Nanobody mutations against a DeoR family transcriptional regulator

The target was a DeoR family transcriptional regulator from Bacillaceae, or possibly one domain of it. The site lay near the end of the chain, where loops and helices present a mix of hydrophobic and charged side chains.

Target sequence: MSLLAEERKKRIIEIVNNEGQVKVNNLAKIFKVSTETIRRHLEELESEQKIRKVHGGAVRVEEDSNELSMFKRRILHIDQKIIIGLKAASFVEDGEVIFIDEGSTTLQMASSIKRKKDVTVITNSFPFAAKLMEYEDNEHPFKGEMIFLGGHVKGDHFRTSGSLAEKMAKELFVDKAFISIDGLDYHAGITSYDLDKCMLSNIFMANAKQSYILSDSSKIGNIANYKIQDLSEVNYIITNVPYVKDFGINDSKWIQAD

Starting nanobody: QWQLVESGGGLVQAGGSLRLSCTASGFSVDTYYMAWYRQTAGNEREWVAFIFSNGVLVYAKSVKGRFTISRDNAKNTVYLQMNSLKPEDTAVYYCATRDRNAPPKSDFNYWGQGTPVTVSS

The predicted pose of the binder on its target:
């Protein structure tokens, strides 16, 4: 089907640009198609100057022109937060109860969650709640349930927190908690700059069957002021950064968003 | 075979700047990721900065905002621009990479010989 073939070619370009090179056999396994189909795709992509063929695979093309450079930058400059949010939302199953922490990265989950069936969303985030309830003529409205945590609102934080929110949170148990952070460090664990945010996030991690930490590259190696939790208590870390052993984090927790 | 050669180290006063270079041969610096590590006497090597093939940058907290990793594909070279240097930045700096096909838990496969940096107070 031509639409499916175009999606495979688009995905091949992403893989080549992210990994630097790819092998025909690996692509055939990933997409569950023949190596002949992959070679055809690579020939088409090379003729469009989007990859460079090599023996047994393809490699990244160097930027050669202003027009191609601008086009490639627009396609390949995907916001880290968008990629992470899309990957995180893919773990949400129909019928689940989930907590969504306030944050610019967790906010990127909202559009995908709108399309899920029978999901109950618990959140303290004004931007997330607003995005979830947003209606447009050609968008699928959210048909699940939302529990908005009440509580104290400080300054321009755009979220609830504090002892009232914590009292409510202690009585709520979720299948999955999606947690925003400011720091991810092998020694200090996960941290943030606001104490009340850390305390609320900690409660939902404790009350979740599985916890997912959403982190872009700026959080890796950073230590903020207040501890949310030890890394041993984290189930998964969703990031667009490839795994590196020397970050000190167990590879079983590392989920690369692509 | 793969080779990494660091250069640009030296003696500099606190607050000063230095630019390290790492020239690769046998592979392209944009094929996978490149990294800078540093090592002080009596300690293990610690990571400083990464540049990934997709353009993502990662910095250790101790250098964030002061150091910048970059690459020049035409020269097959990776740089570490070090600004606002502190005496605690004194170390031997190593350029590093690994085979993209190596198991995720393995260490870097390839190291340079290192370039010493001394920051005087």
């Amino acid at each position: 089907m031509s639409l499916l073939a175009e999606e495979r070619k688009k995905r091949i370009i992403e893989i080549v640009n992210n990994e630097g090179q790819v092998k025909v056999n690996n692509l055939a396994k990933i997409f569950k198609v023949s190596t002949e189909t992959i070679r055809r795709h690579l020939e088409e992509l090379e003729s469009e100057q989007k990859i460079r063929k090599v023996h047994g695979g393809a490699v990244r093309v160097e930027e050669d022109s202003n027009e191609l450079s601008m086009f490639k930058r627009r396609i390949l400059h995907i916001d880290q937060k968008i990629i992470i949010g899309l990957k995180a939302a893919s773990f949400v199953e129909d019928g689940e109860v989930i907590f969504i922490d306030e944050g610019s990265t967790t906010l990127q989950m909202a559009s995908s969650i709108k399309r899920k069936k029978d999901v109950t969303v618990i959140t303290n985030s004004f931007p997330f709640a607003a995005k979830l309830m947003e209606y447009e003529d050609n968008e699928h409205p959210f048909k699940g349930e939302m529990i908005f945590l009440g509580g104290h609102v400080k300054g321009d934080h755009f979220r609830t927190s504090g002892s009232l929110a914590e009292k409510m949170a202690k009585e709520l148990f979720v299948d999955k908690a999606f947690i925003s952070i400011d720091g991810l460090d092998y020694h200090a664990g996960i941290t943030s700059y606001d104490l009340d945010k850390c305390m609320l996030s900690n409660i939902f991690m404790a009350n979740a069957k599985q916890s997912y930490i959403l982190s872009d590259s700026s959080k890796i190696g950073n230590i903020a002021n207040y501890k949310i939790q030890d890394l041993s208590e984290v189930n998964y870390i969703i990031t667009n950064v490839p795994y590196v052993k020397d970050f000190g984090i167990n590879d079983s927790k590392w989920i690369q968003a692509d | 075979q793969w080779q990494l050669v660091e250069s640009g180290g030296g003696l500099v006063q606190a607050g000063g700047s230095l630019r390290l270079s790492c020239t690769a041969s046998g592979f392209s610096v944009d094929t996978y990721y490149m990294a800078w590590y540093r090592q002080t006497a009596g300690n293990e090597r610690e990571w400083v900065a990464f540049i990934f093939s997709n353009g993502v940058l990662v910095y250790a907290k101790s250098v964030k905002g002061r150091f910048t990793i970059s690459r020049d594909n035409a020269k097959n070279t990776v740089y570490l621009q070090m600004n606002s240097l502190k005496p605690e930045d004194t170390a031997v700096y190593y350029c590093a990479t690994r085979d993209r096909n190596a198991p995720p838990k393995s260490d870097f496969n390839y190291w340079g010989q290192g370039t010493p940096v001394t920051v005087s107070s």

All structures and binding effects described here were computed, and none was measured in a laboratory. Numbering runs sequentially along each chain and follows no antibody scheme.

In the starting model, binder Y33, W47, F50, F52 and V58 covered a hydrophobic patch that included target I220, V241, P242, V244 and F247. Binder Y37 hydrogen-bonded to target D246. In CDR3, the third binding loop, K105 and D107 formed salt bridges with target D251 and K245, respectively. Each round mutated the working design, meaning the best design up to that point.

1. For this binder, L to Q at position 57 was predicted to hinder binding severely. This CDR2 leucine had hydrogen-bonded to target S217 through its backbone, whereas the mutant could not be placed reliably. Glutamine offers the same backbone, so that contact did not explain the loss. Leucine stayed.

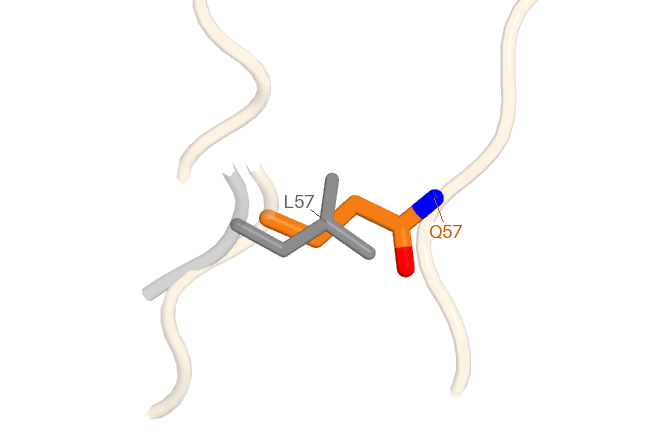
L to Q at position 57 is overlaid on the earlier pose, old side chain gray and new orange, with no target residue (blue in close-ups) near enough to draw. Here and below, any dashes link polar atoms that lie close in one sampled model; the text goes by what most predictions agree on, which may be fewer bonds.

2. R to Y at position 100 and P to G at position 104, both in CDR3, greatly weakened predicted binding and were dropped. Binder R100 had lacked a lasting partner, while P104 had rested against target Y243. No dependable pose emerged. Glycine may have loosened a loop that proline had stiffened, but neither mutation was tested alone.

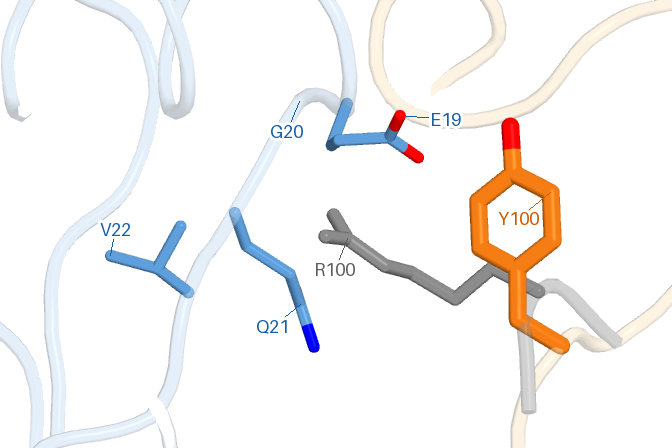
R to Y at position 100 is overlaid on the earlier pose beside target E19, G20, Q21 and V22.

3. D to S at position 30, L to A at position 57 and K to N at position 105 likely made the modelled binder neither tighter nor looser. Position 30 stayed out of contact, A57 only grazed target S217, and N105 gave up the salt bridge to target D251. The pose shifted, bringing binder Y33 onto target P242 and binder F108 onto target V244, which perhaps offset the losses. The working design was unchanged.

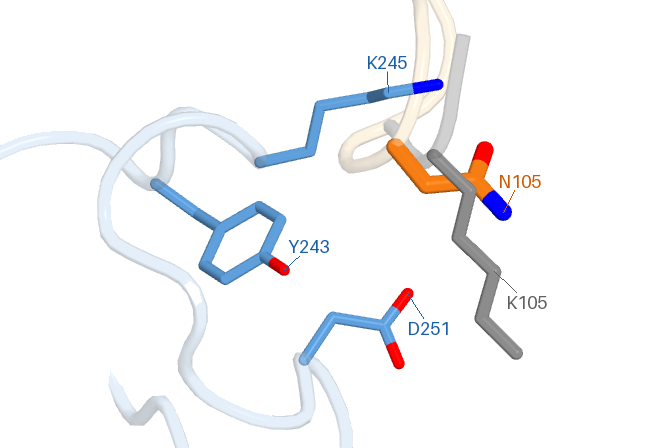
K to N at position 105 is shown with target Y243, K245 and D251.

4. With T to I at position 31, the target was predicted to be engaged better than by the working design. Neither side chain at this CDR1 position touched the target consistently, but nearby binder Y33 gained packing against target P242, suggesting an indirect effect on the loop. The mutation was carried forward.

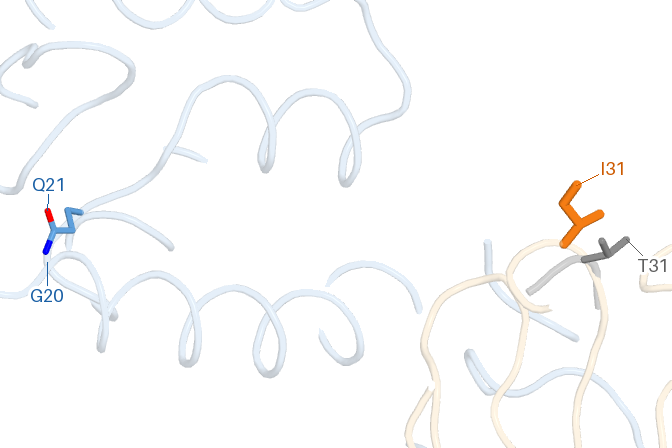
T to I at position 31 is shown with target G20 and Q21.

5. For this binder, F to M at position 52, V to L at position 58 and P to W at position 104 sharply hindered predicted binding. Binder F52 had covered target V241, P242 and V244, and binder V58 had fitted against target I220, V241 and F247. Binder P104 had made only glancing contact. The mutant had no trustworthy placement, possibly because the hydrophobic patch needed a matching shape as well as nonpolar chemistry. All three were discarded.

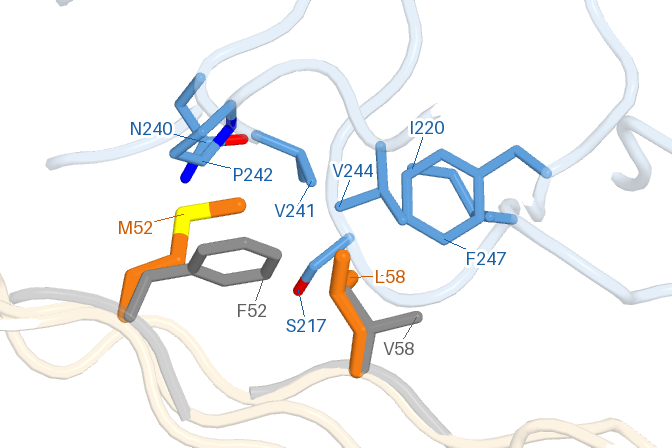
F to M at position 52 and V to L at position 58 are overlaid on the earlier pose near target I220, V241, P242, V244 and F247.

6. I to N at position 31 and K to N at position 105 strengthened predicted binding. Position 31 still lacked a partner. Binder N105 exchanged lysine's salt bridge for hydrogen bonds to target Y243 and D251, with its backbone bonding to target K245, and binder F50 gained contact with target D246. A short polar side chain may have fitted this edge more closely, although it had brought no net gain in round 3's combination. Both mutations joined the working design.

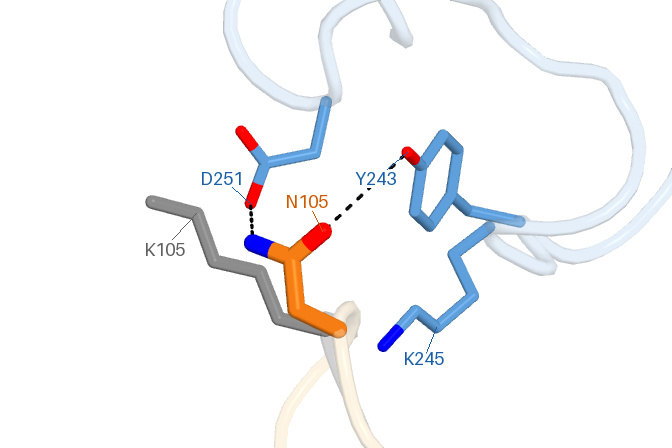
K to N at position 105 appears beside target Y243, K245 and D251.

7. N to K at position 105 and N to T at position 109 likely made the modelled binder looser. Lysine restored the salt bridge to target D251 but lost asparagine's hydrogen bonds, and binder F50, V56 and P104 each lost packing. Position 109 had no stable contact either way. A salt bridge was thus no guarantee of improvement, and neither mutation was kept.

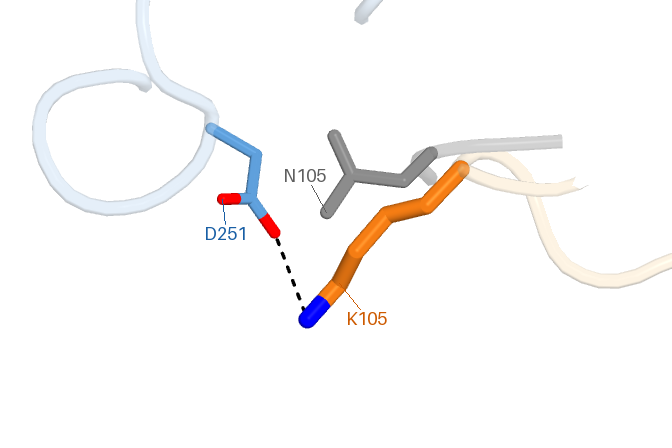
N to K at position 105 is shown with target D251, the old binder overlaid on the new pose.

8. With R to K at position 98, the target was engaged about as well as before in the prediction. This CDR3 arginine had hydrogen-bonded to the backbone of target Y243, while lysine found no regular partner. The backbone bond from binder N105 to target K245 also disappeared, so both bonds seemed dispensable. Arginine stayed.

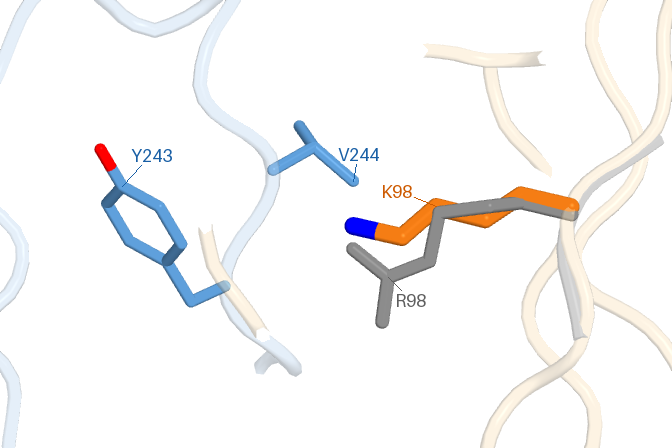
R to K at position 98 is shown with target Y243 and V244.

9. For this binder, N to S at position 105 was predicted to be roughly binding-neutral. Serine kept the hydrogen bond to target D251 and lost those to target Y243 and K245, suggesting that a small side chain reaching the aspartate was enough. The working design retained asparagine.

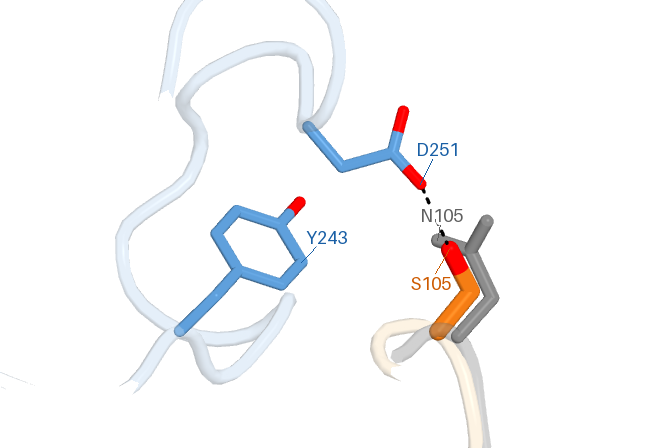
N to S at position 105 is shown with target Y243 and D251, the old binder overlaid on the new pose.

10. F to V at position 50, N to D at position 105 and F to H at position 108 greatly weakened computed binding. Both binder phenylalanines had lain against target V244, with F50 also covering target D246 and F247. The mutant had no convincing pose. Reduced hydrophobic cover and repulsion between binder D105 and target D251 were plausible but inseparable causes. None was adopted.

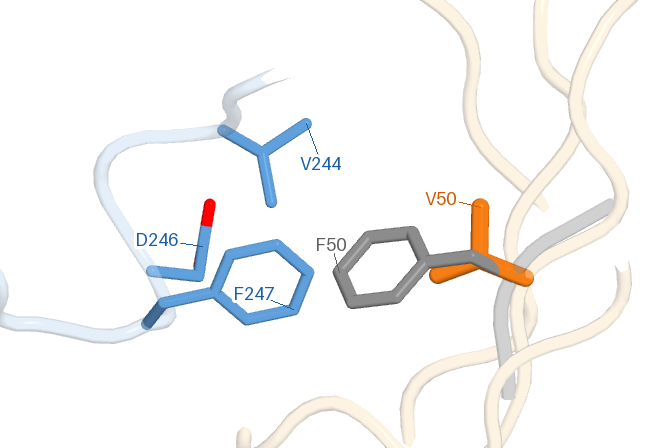
F to V at position 50 is overlaid on the earlier pose beside target V244, D246 and F247.

11. L to T at position 57, R to F at position 98 and P to W at position 104 likely made the modelled binder much looser. Binder L57 had bonded to target S217, and binder R98 and P104 had both met target Y243. The new placement was uncertain. Two bulky rings might have disturbed CDR3, though position 57 could also have contributed. The set was rejected.

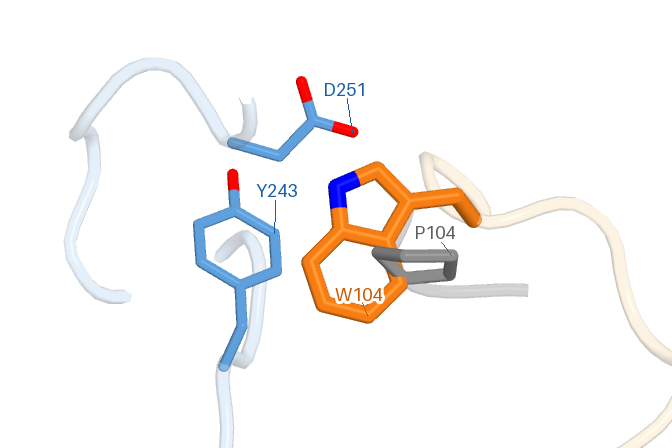
P to W at position 104 is overlaid on the earlier pose beside target Y243 and D251.

12. With V to Y at position 56, V to K at position 58 and S to T at position 106, predicted engagement was far worse. Both binder valines had sat on the hydrophobic patch around target V241, while binder S106 had only brushed target K245. No reliable complex emerged, perhaps because burying lysine's charge is costly or because tyrosine crowded the patch. The working design stood.

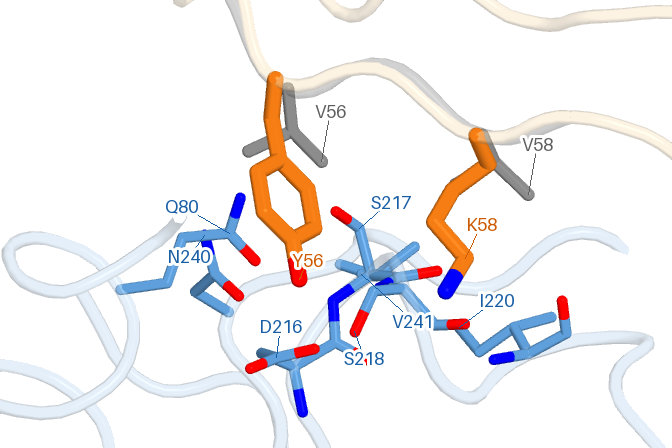
V to K at position 58 and V to Y at position 56 are overlaid on the earlier pose near target S217, I220, N240 and V241.

13. For this binder, Y to F at position 33 was predicted to hinder binding severely. Without its hydroxyl, the CDR1 ring moved from target P242 to V244. Binder F108 lost its contact with that valine, and binder N105 lost its bond to target D251. The hydroxyl may therefore have positioned the ring and its neighbours, despite showing no hydrogen bond to the target. Tyrosine stayed.

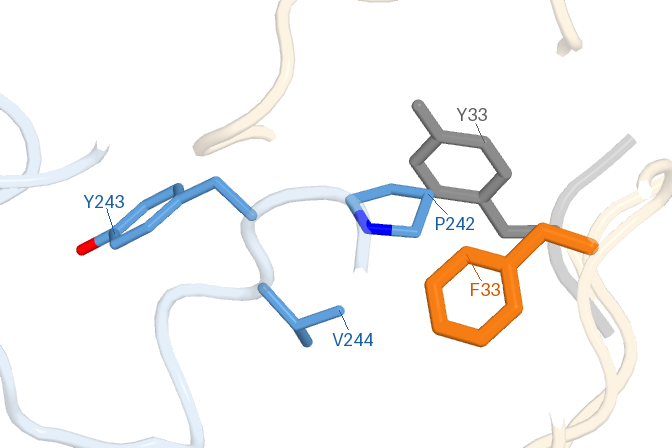
Y to F at position 33 is shown with target P242, Y243 and V244.

14. N to I at position 31 and L to A at position 57 greatly weakened predicted binding and were dropped. Position 31 remained without a partner, and alanine kept the backbone bond to target S217. The losses lay elsewhere, between binder V56, P104 and N105 and target V241, Y243 and K245, respectively. Both new residues had been tolerated earlier, so their effects apparently depended on the surrounding sequence.

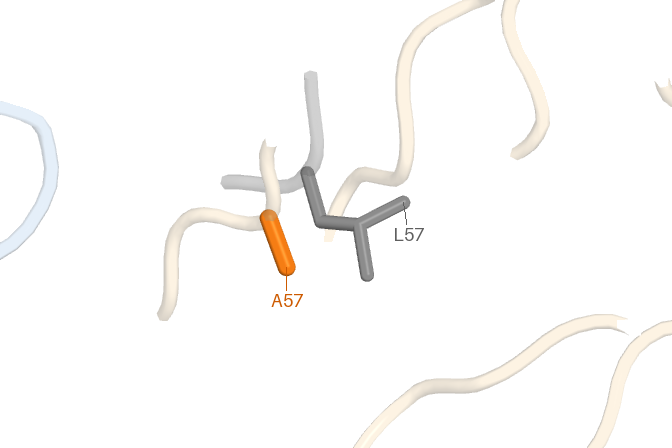
L to A at position 57 is shown with no target residue near enough to draw.

15. F to W at position 50, F to L at position 52 and R to V at position 98 likely made the modelled binder far looser. The two rings had shared target V244, and the arginine had bonded to the backbone of target Y243. The mutant could not be positioned with confidence, possibly because enlarging one ring and removing the other spoiled the fit. Nothing was carried forward.

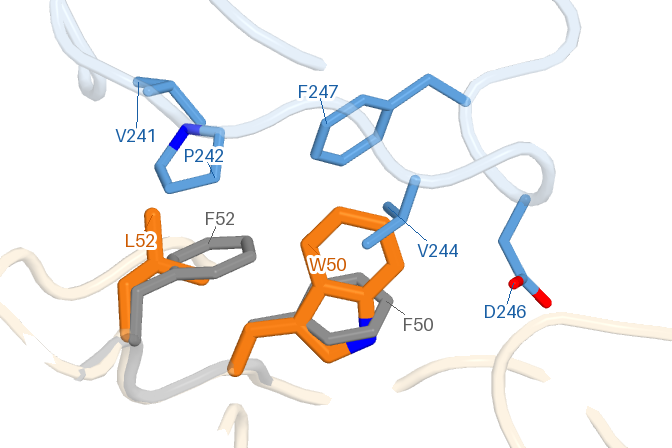
F to L at position 52 and F to W at position 50 are overlaid on the earlier pose near target V241, P242, V244, D246 and F247.

16. With L to I at position 57, R to K at position 100 and N to D at position 101, the target was predicted to be engaged better. Isoleucine only skimmed target S217, and the two CDR3 positions remained without lasting contacts, so the mutated residues offered no direct explanation. Binder Y33 gained packing with target V244, and binder N54 with target P242, hinting at a closer overall fit. All three were kept.

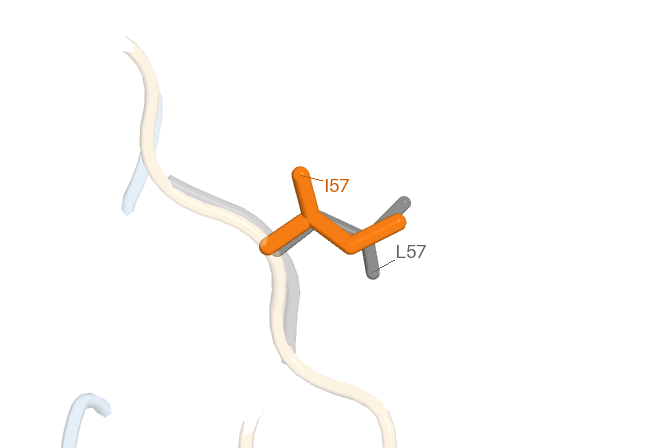
L to I at position 57 is shown with no target residue close enough to include.

17. For this binder, F to Y at position 50 and R to L at position 98 hindered predicted binding. Tyrosine kept contact with target V244 and F247 but lost D246, and leucine lacked arginine's light touch on target Y243 and V244. Binder Y33, N54 and F108 also lost packing. The added hydroxyl may have unsettled this cluster, though its effect was not isolated. Both were discarded.

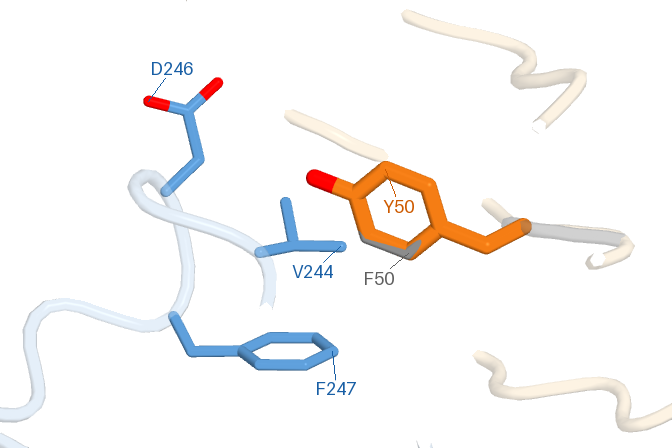
F to Y at position 50 is shown with target V244, D246 and F247, the old binder overlaid on the new pose.

The best design overall came from round 16 and differed from the start by binder N31, I57, K100, D101 and N105. It was predicted to bind far better than the starting nanobody, with a confidently modelled interface.

Final nanobody: QWQLVESGGGLVQAGGSLRLSCTASGFSVDNYYMAWYRQTAGNEREWVAFIFSNGVIVYAKSVKGRFTISRDNAKNTVYLQMNSLKPEDTAVYYCATRDKDAPPNSDFNYWGQGTPVTVSS

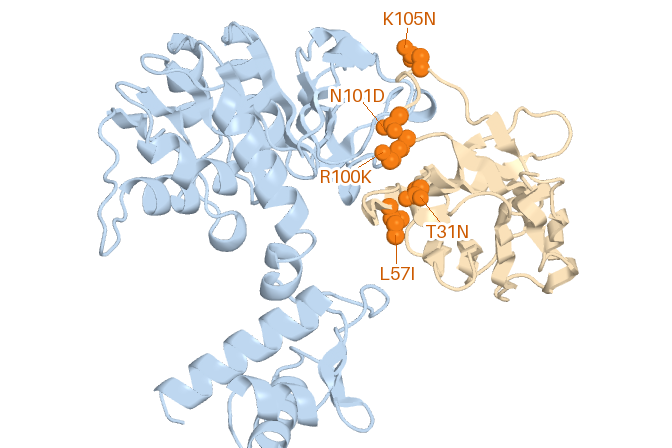
The whole final complex is shown with the target pale blue, the binder pale orange and side chains that differ from the start as orange spheres.

The predictions favored a closely fitted hydrophobic face over target I220, V241, P242, V244 and F247. The binder supplied it with aromatic Y33, W47, F50, F52 and F108 and compact V56 and V58. Tyrosine at position 33 had the clearest individual support, since the others were mutated only in groups or, for W47, not at all.

At the edge, the predictions favored a small, neutral hydrogen-bonding residue at binder position 105, asparagine or serine, facing target D251, with binder P104 against target Y243. Binder Y37, K61, K64 and D107 met target D246, I223, S218 and K245, respectively, but were never varied. Binder positions 31 and 57 appeared to act indirectly and needed judging in context. The changes to avoid, by these predictions, were phenylalanine at 33, glutamine at 57, and combinations that replaced P104 or altered the size or polarity of the hydrophobic face.